Nanobody design against a Flavobacterium DUF1801 domain-containing protein

Target sequence: MDTETASFFEKLSHPLQAGILHLRDGIKNSFPSLRENIKWNAPNYQYKDIDFLTFNLAKPKEIRLVLHRGAKVKEALTDNLIDDQSGLLQWAAKDRAILTFSSMDEITAQEQNLKAIIQKWMDRL

Starting nanobody, numbered sequentially along the chain: QVQLQESGGGLVEAGGSLRLSCLGSGLATRYAIAGWFRQAPGKEREFVASIRLFSGGTNYADSVKGRFTISRDNAKNTVYLQMSSLKPEDTAVYYCAGGSMEKPGVWGQGTQVTVSS

All structures and binding outcomes below were predicted by computer, and none was measured.

1. Ala32Val/Ser100Arg made predicted binding much weaker than that of the starting design, which remained the incumbent. Binder Ala32 in CDR1 and Ser100 in CDR3 had formed backbone-to-backbone hydrogen bonds with target Ser86 and Gln85, respectively, and Ala32 had rested against target Leu88. The variant could not be placed reliably. Larger side chains may have disturbed this close approach to the target loop, but neither mutation was tested alone.

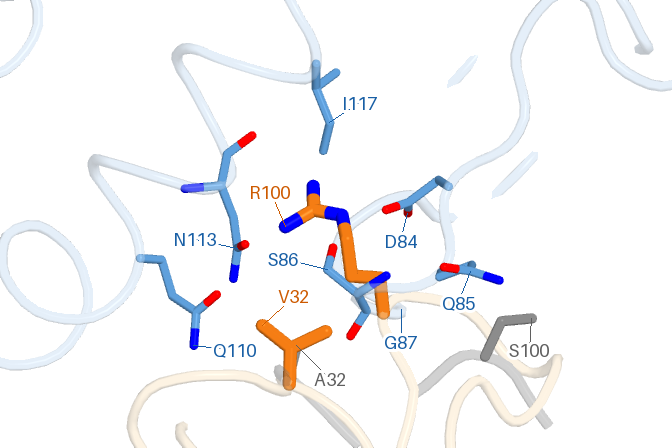
Ala32Val/Ser100Arg overlaid on the starting pose near target Gln85, Ser86 and Gly87, with old side chains gray, new ones orange and target residues blue. Here and below, any dashes link polar atoms that lie close in one sampled model; only those that persist from model to model count as bonds in the text.

2. Gly99Asp sharply decreased predicted affinity. Binder Gly99, in CDR3, had only grazed target Gln85, Ser86 and Gly87, and with aspartate there was no dependable model of the complex. A glycine this near a loop may leave too little room for a side chain, or adopt a backbone shape that other residues resist.

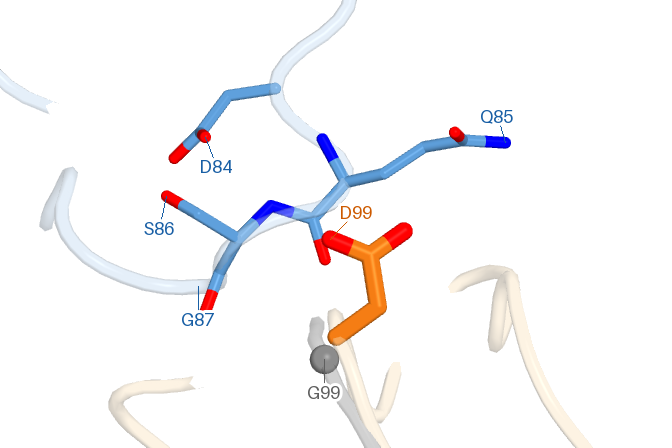
Gly99Asp overlaid on the earlier pose beside target Asp84 through Gly87.

3. Ile33Gln was predicted to bind more tightly and became the incumbent. Isoleucine at this CDR1 position had simply lain against target Gly87. Glutamine kept that contact and added a hydrogen bond to the Gly87 backbone, while binder Ser100 gained packing against target Gln85. An amide can pair with exposed main chain as a hydrocarbon cannot, which plausibly explained the gain.

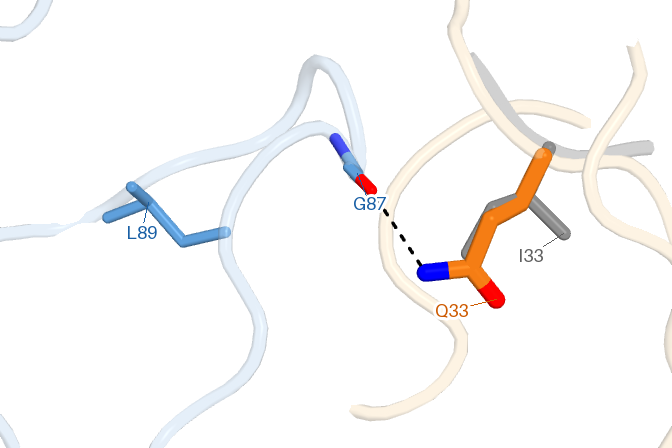
Ile33Gln with target Gly87 and Leu89.

4. Arg30His left predicted affinity essentially unchanged, and the incumbent kept arginine. Both residues at this CDR1 position hydrogen-bonded to target Asn113 through their own backbone, so the identity of the side chain probably mattered little to the contact.

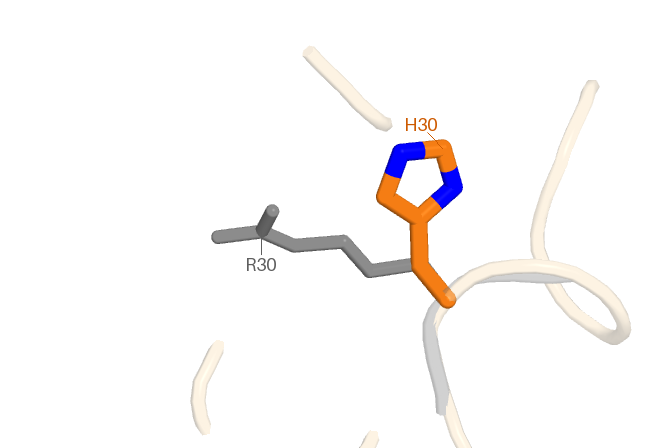
Arg30His, with no target residue near enough to be drawn.

5. With Gly99Asn/Ser100Leu, predicted binding was far weaker. In the incumbent, binder Gly99 skimmed the target loop, and Ser100 both touched target Gln85 and paired with its backbone. The variant had no trustworthy pose. Losing glycine could have been enough, as in trial 2, so the effect of leucine remained unknown.

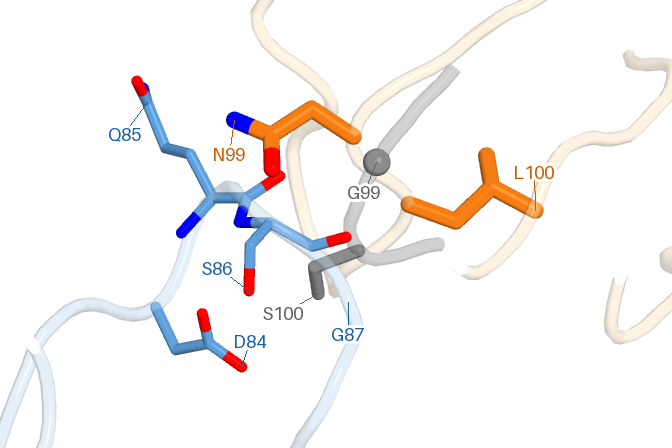
Gly99Asn/Ser100Leu superimposed on the earlier pose near target Asp84 through Gly87.

6. Ala32Ile/Gly99Asp was predicted to bind much more weakly. Binder Ala32 had been bonded to the backbone of target Ser86 and tucked against Gly87 and Leu88, with binder Gly99 at the edge of the same loop. No reliable arrangement emerged for the variant. Since Gly99Asp had caused a large loss by itself, the trial said little about isoleucine.

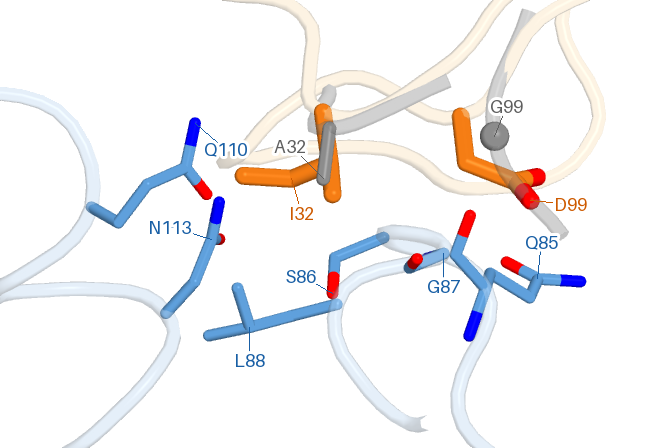
Ala32Ile/Gly99Asp overlaid on the earlier pose with target Gln85 through Leu88, Gln110 and Asn113.

7. Tyr31Phe/Arg52Ser greatly decreased predicted affinity. Binder Tyr31 in CDR1 had leaned on target Gln85 and Ser86, while Arg52 in CDR2 had hydrogen-bonded to the backbone of target Gly87. The variant's position on the target was uncertain. Serine was probably too short to replace the arginine bond, though removal of the tyrosine hydroxyl may also have contributed.

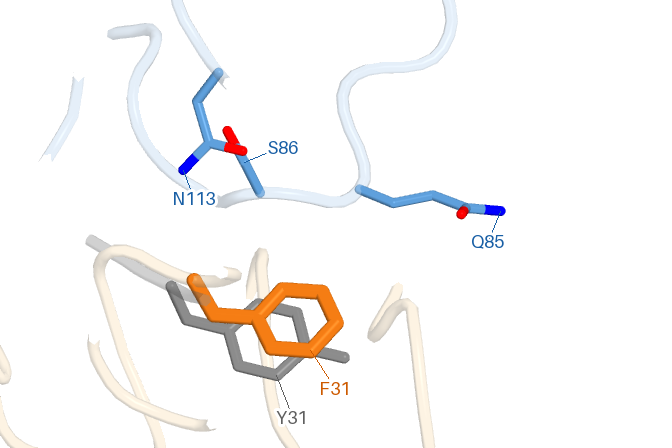
Tyr31Phe with target Gln85, Ser86 and Asn113.

8. Tyr31Glu gave much weaker predicted binding. The ring that had covered target Gln85 and Ser86 was gone, and the complex could no longer be modelled with confidence. Lost packing was a likely cause, perhaps compounded by placing a negative charge near a loop that carries target Asp83 and Asp84.

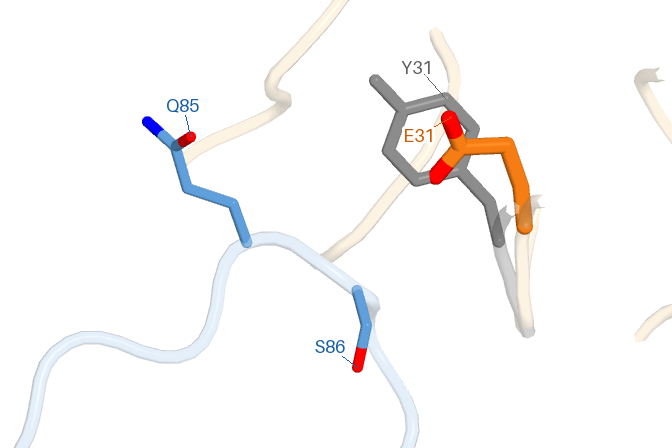
Tyr31Glu set onto the earlier pose beside target Gln85 and Ser86.

9. Phe54Trp/Ser100Asn increased predicted affinity, and both mutations were carried forward. In CDR2, Phe54 had contacted Glu106 and Ala109 on a target helix, and the larger tryptophan reached Asp105 and Gln110 as well. Binder Asn100 preserved the contacts with target Gln85 and added a hydrogen bond to the backbone of target Asp84, although binder Ala32 lost its packing against target Gly87. Broader helix coverage, the extra bond or both could have accounted for the gain.

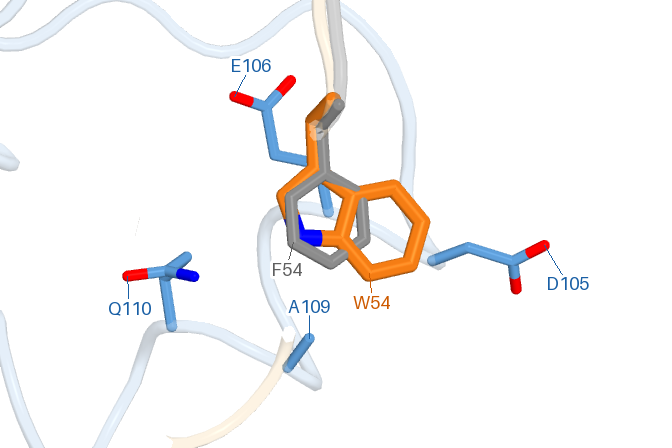
Phe54Trp with target Asp105, Glu106, Ala109 and Gln110.

10. Gly57Tyr/Gly105Ala made predicted binding stronger, and this variant became the incumbent. Binder position 57 in CDR2 had no persistent target contact before or after, and binder position 105 in CDR3 only brushed target Gln85 with either residue. Binder Asn100 even lost its bond to target Asp84 and its packing against Gln85. The contacts did not explain the improvement.

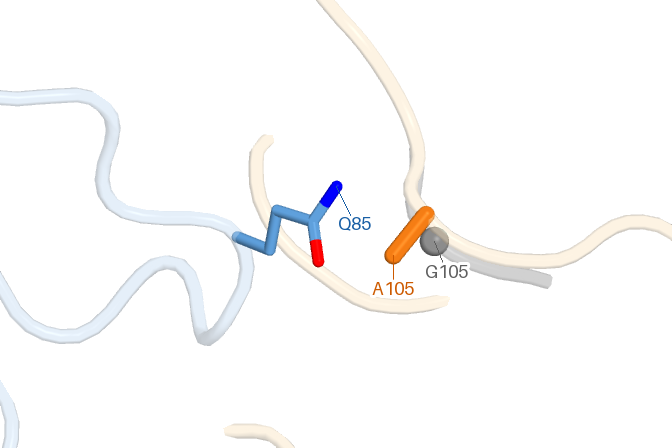
Binder Gly105Ala beside target Gln85.

11. For Arg30Gln/Gly99Ala, predicted affinity decreased steeply. The incumbent had a backbone hydrogen bond from Arg30 to target Asn113 and light contact between Gly99 and the target loop, whereas the variant could not be positioned reliably. Because position 30 had tolerated histidine, suspicion fell mainly on the added methyl group at 99, though the two effects were not separated.

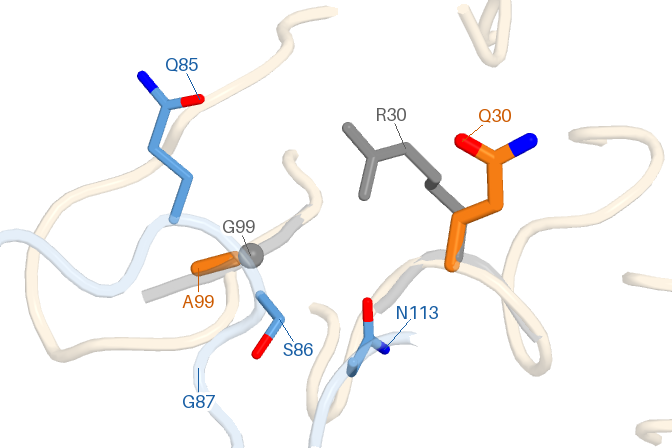
Arg30Gln/Gly99Ala overlaid on the earlier pose with target Gln85 through Gly87 and Asn113.

12. Gly99Ser was predicted to bind far more weakly. Glycine's glancing contact with target Gln85, Ser86 and Gly87 gave way to an uncertain pose. That even a small, neutral replacement was so costly suggested a constraint of space or backbone geometry, beyond any effect of charge in trial 2.

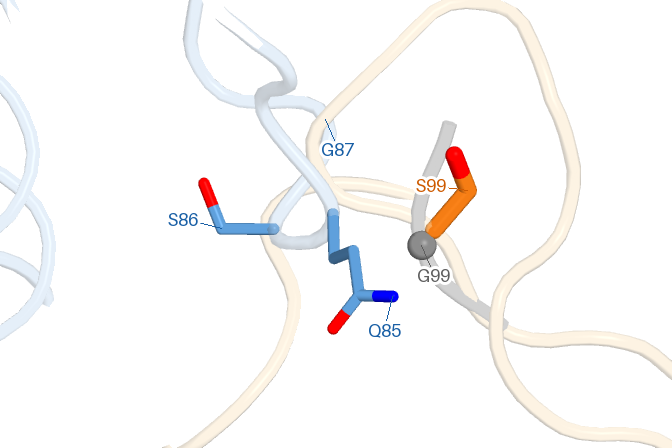
Gly99Ser superimposed on the earlier pose near target Gln85, Ser86 and Gly87.

13. Tyr31Gln led to a large decrease in predicted affinity. In the incumbent, Tyr31 lay against target Ser86 and hydrogen-bonded through its backbone to target Gln110. Glutamine yielded no dependable complex. As it is uncharged, loss of the tyrosine side chain explained this result and trial 8 together better than repulsion did.

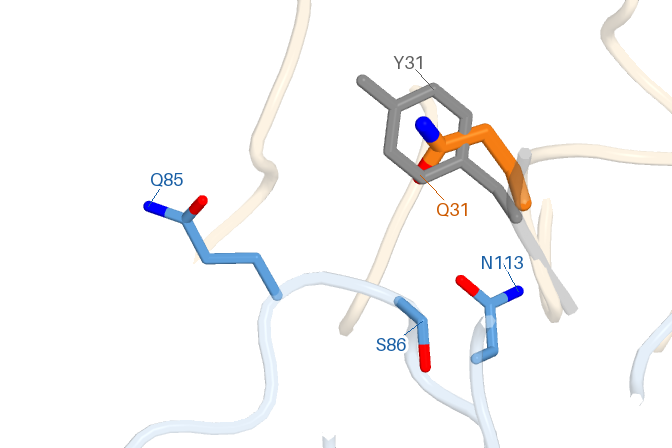
Tyr31Gln set onto the earlier pose with target Gln85, Ser86 and Asn113.

14. Arg52Glu left predicted binding much weaker. Arginine had donated a hydrogen bond to the backbone of target Gly87 and pressed against Gln90 on a target strand, whereas glutamate kept only a marginal contact with Gln90. The shorter, negatively charged side chain cannot donate to a backbone carbonyl, which probably accounted for much of the loss.

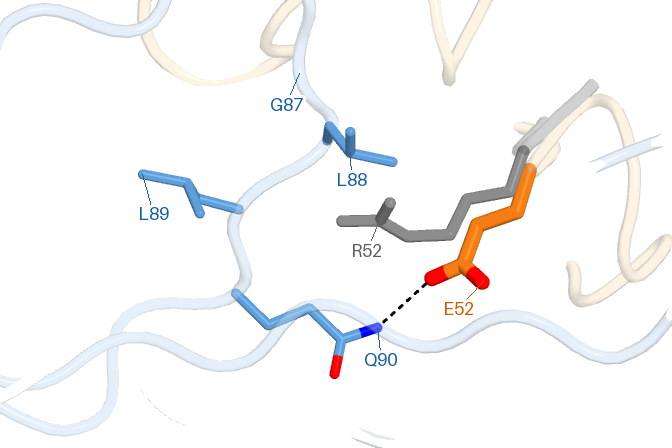
Arg52Glu with target Gly87 through Gln90.

15. Tyr31Leu/Ala32Val was predicted to bind much more weakly than the incumbent. Binder Leu31 scarcely reached target Ser86 and lacked tyrosine's backbone bond to Gln110. Binder Val32 kept the bond to target Ser86 and the contact with Leu88, adding Gly87 and Gln110, and Asn100 regained its bond to target Asp84. Along the target helix, however, binder Ala28 and Thr29 lost their backbone bonds to Gln110 and Asn113, respectively, and Trp54 lost contact with Gln110. The pair may have shifted CDR1 at a cost that the new contacts could not offset.

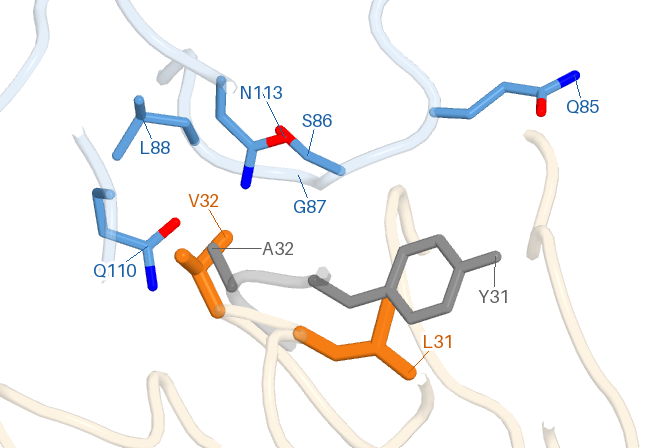
Tyr31Leu/Ala32Val with target Gln85 through Leu88, Gln110 and Asn113.

The best design came from trial 10 and carried Ile33Gln/Phe54Trp/Gly57Tyr/Ser100Asn/Gly105Ala. It had a confidently modelled interface and was predicted to bind far more tightly than the starting nanobody.

Final sequence: QVQLQESGGGLVEAGGSLRLSCLGSGLATRYAQAGWFRQAPGKEREFVASIRLWSGYTNYADSVKGRFTISRDNAKNTVYLQMSSLKPEDTAVYYCAGGNMEKPAVWGQGTQVTVSS

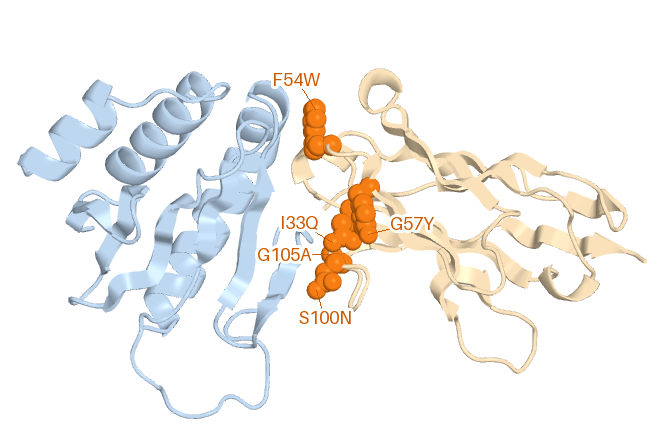
The whole final complex, with the target pale blue, the binder pale orange and side chains that differ from the start as orange spheres.

The predictions favored a binder that hydrogen-bonded to the backbone of the target's Gln85–Gly87 loop while covering the nearby helix. Binder Ala32 and Asn100 met that loop backbone to backbone, and the long polar side chains of Gln33 and Arg52 bonded to target Gly87. The backbone of binder residues 28–31 engaged target Gln110 and Asn113, with tyrosine preferred at 31 and either arginine or histidine accepted at 30. A large aromatic at binder position 54 covered the helix, though its benefit was seen only together with Asn100. Binder Tyr57 and Ala105 were likewise favored only as a pair, for reasons that remained unclear.

The predictions argued most clearly against replacing binder Gly99, trading Tyr31 for a flexible polar residue, or making position 52 acidic. Bulkier residues at 32, and arginine or leucine at 100, appeared only in double mutants with much weaker predicted binding, so the case against each was less certain.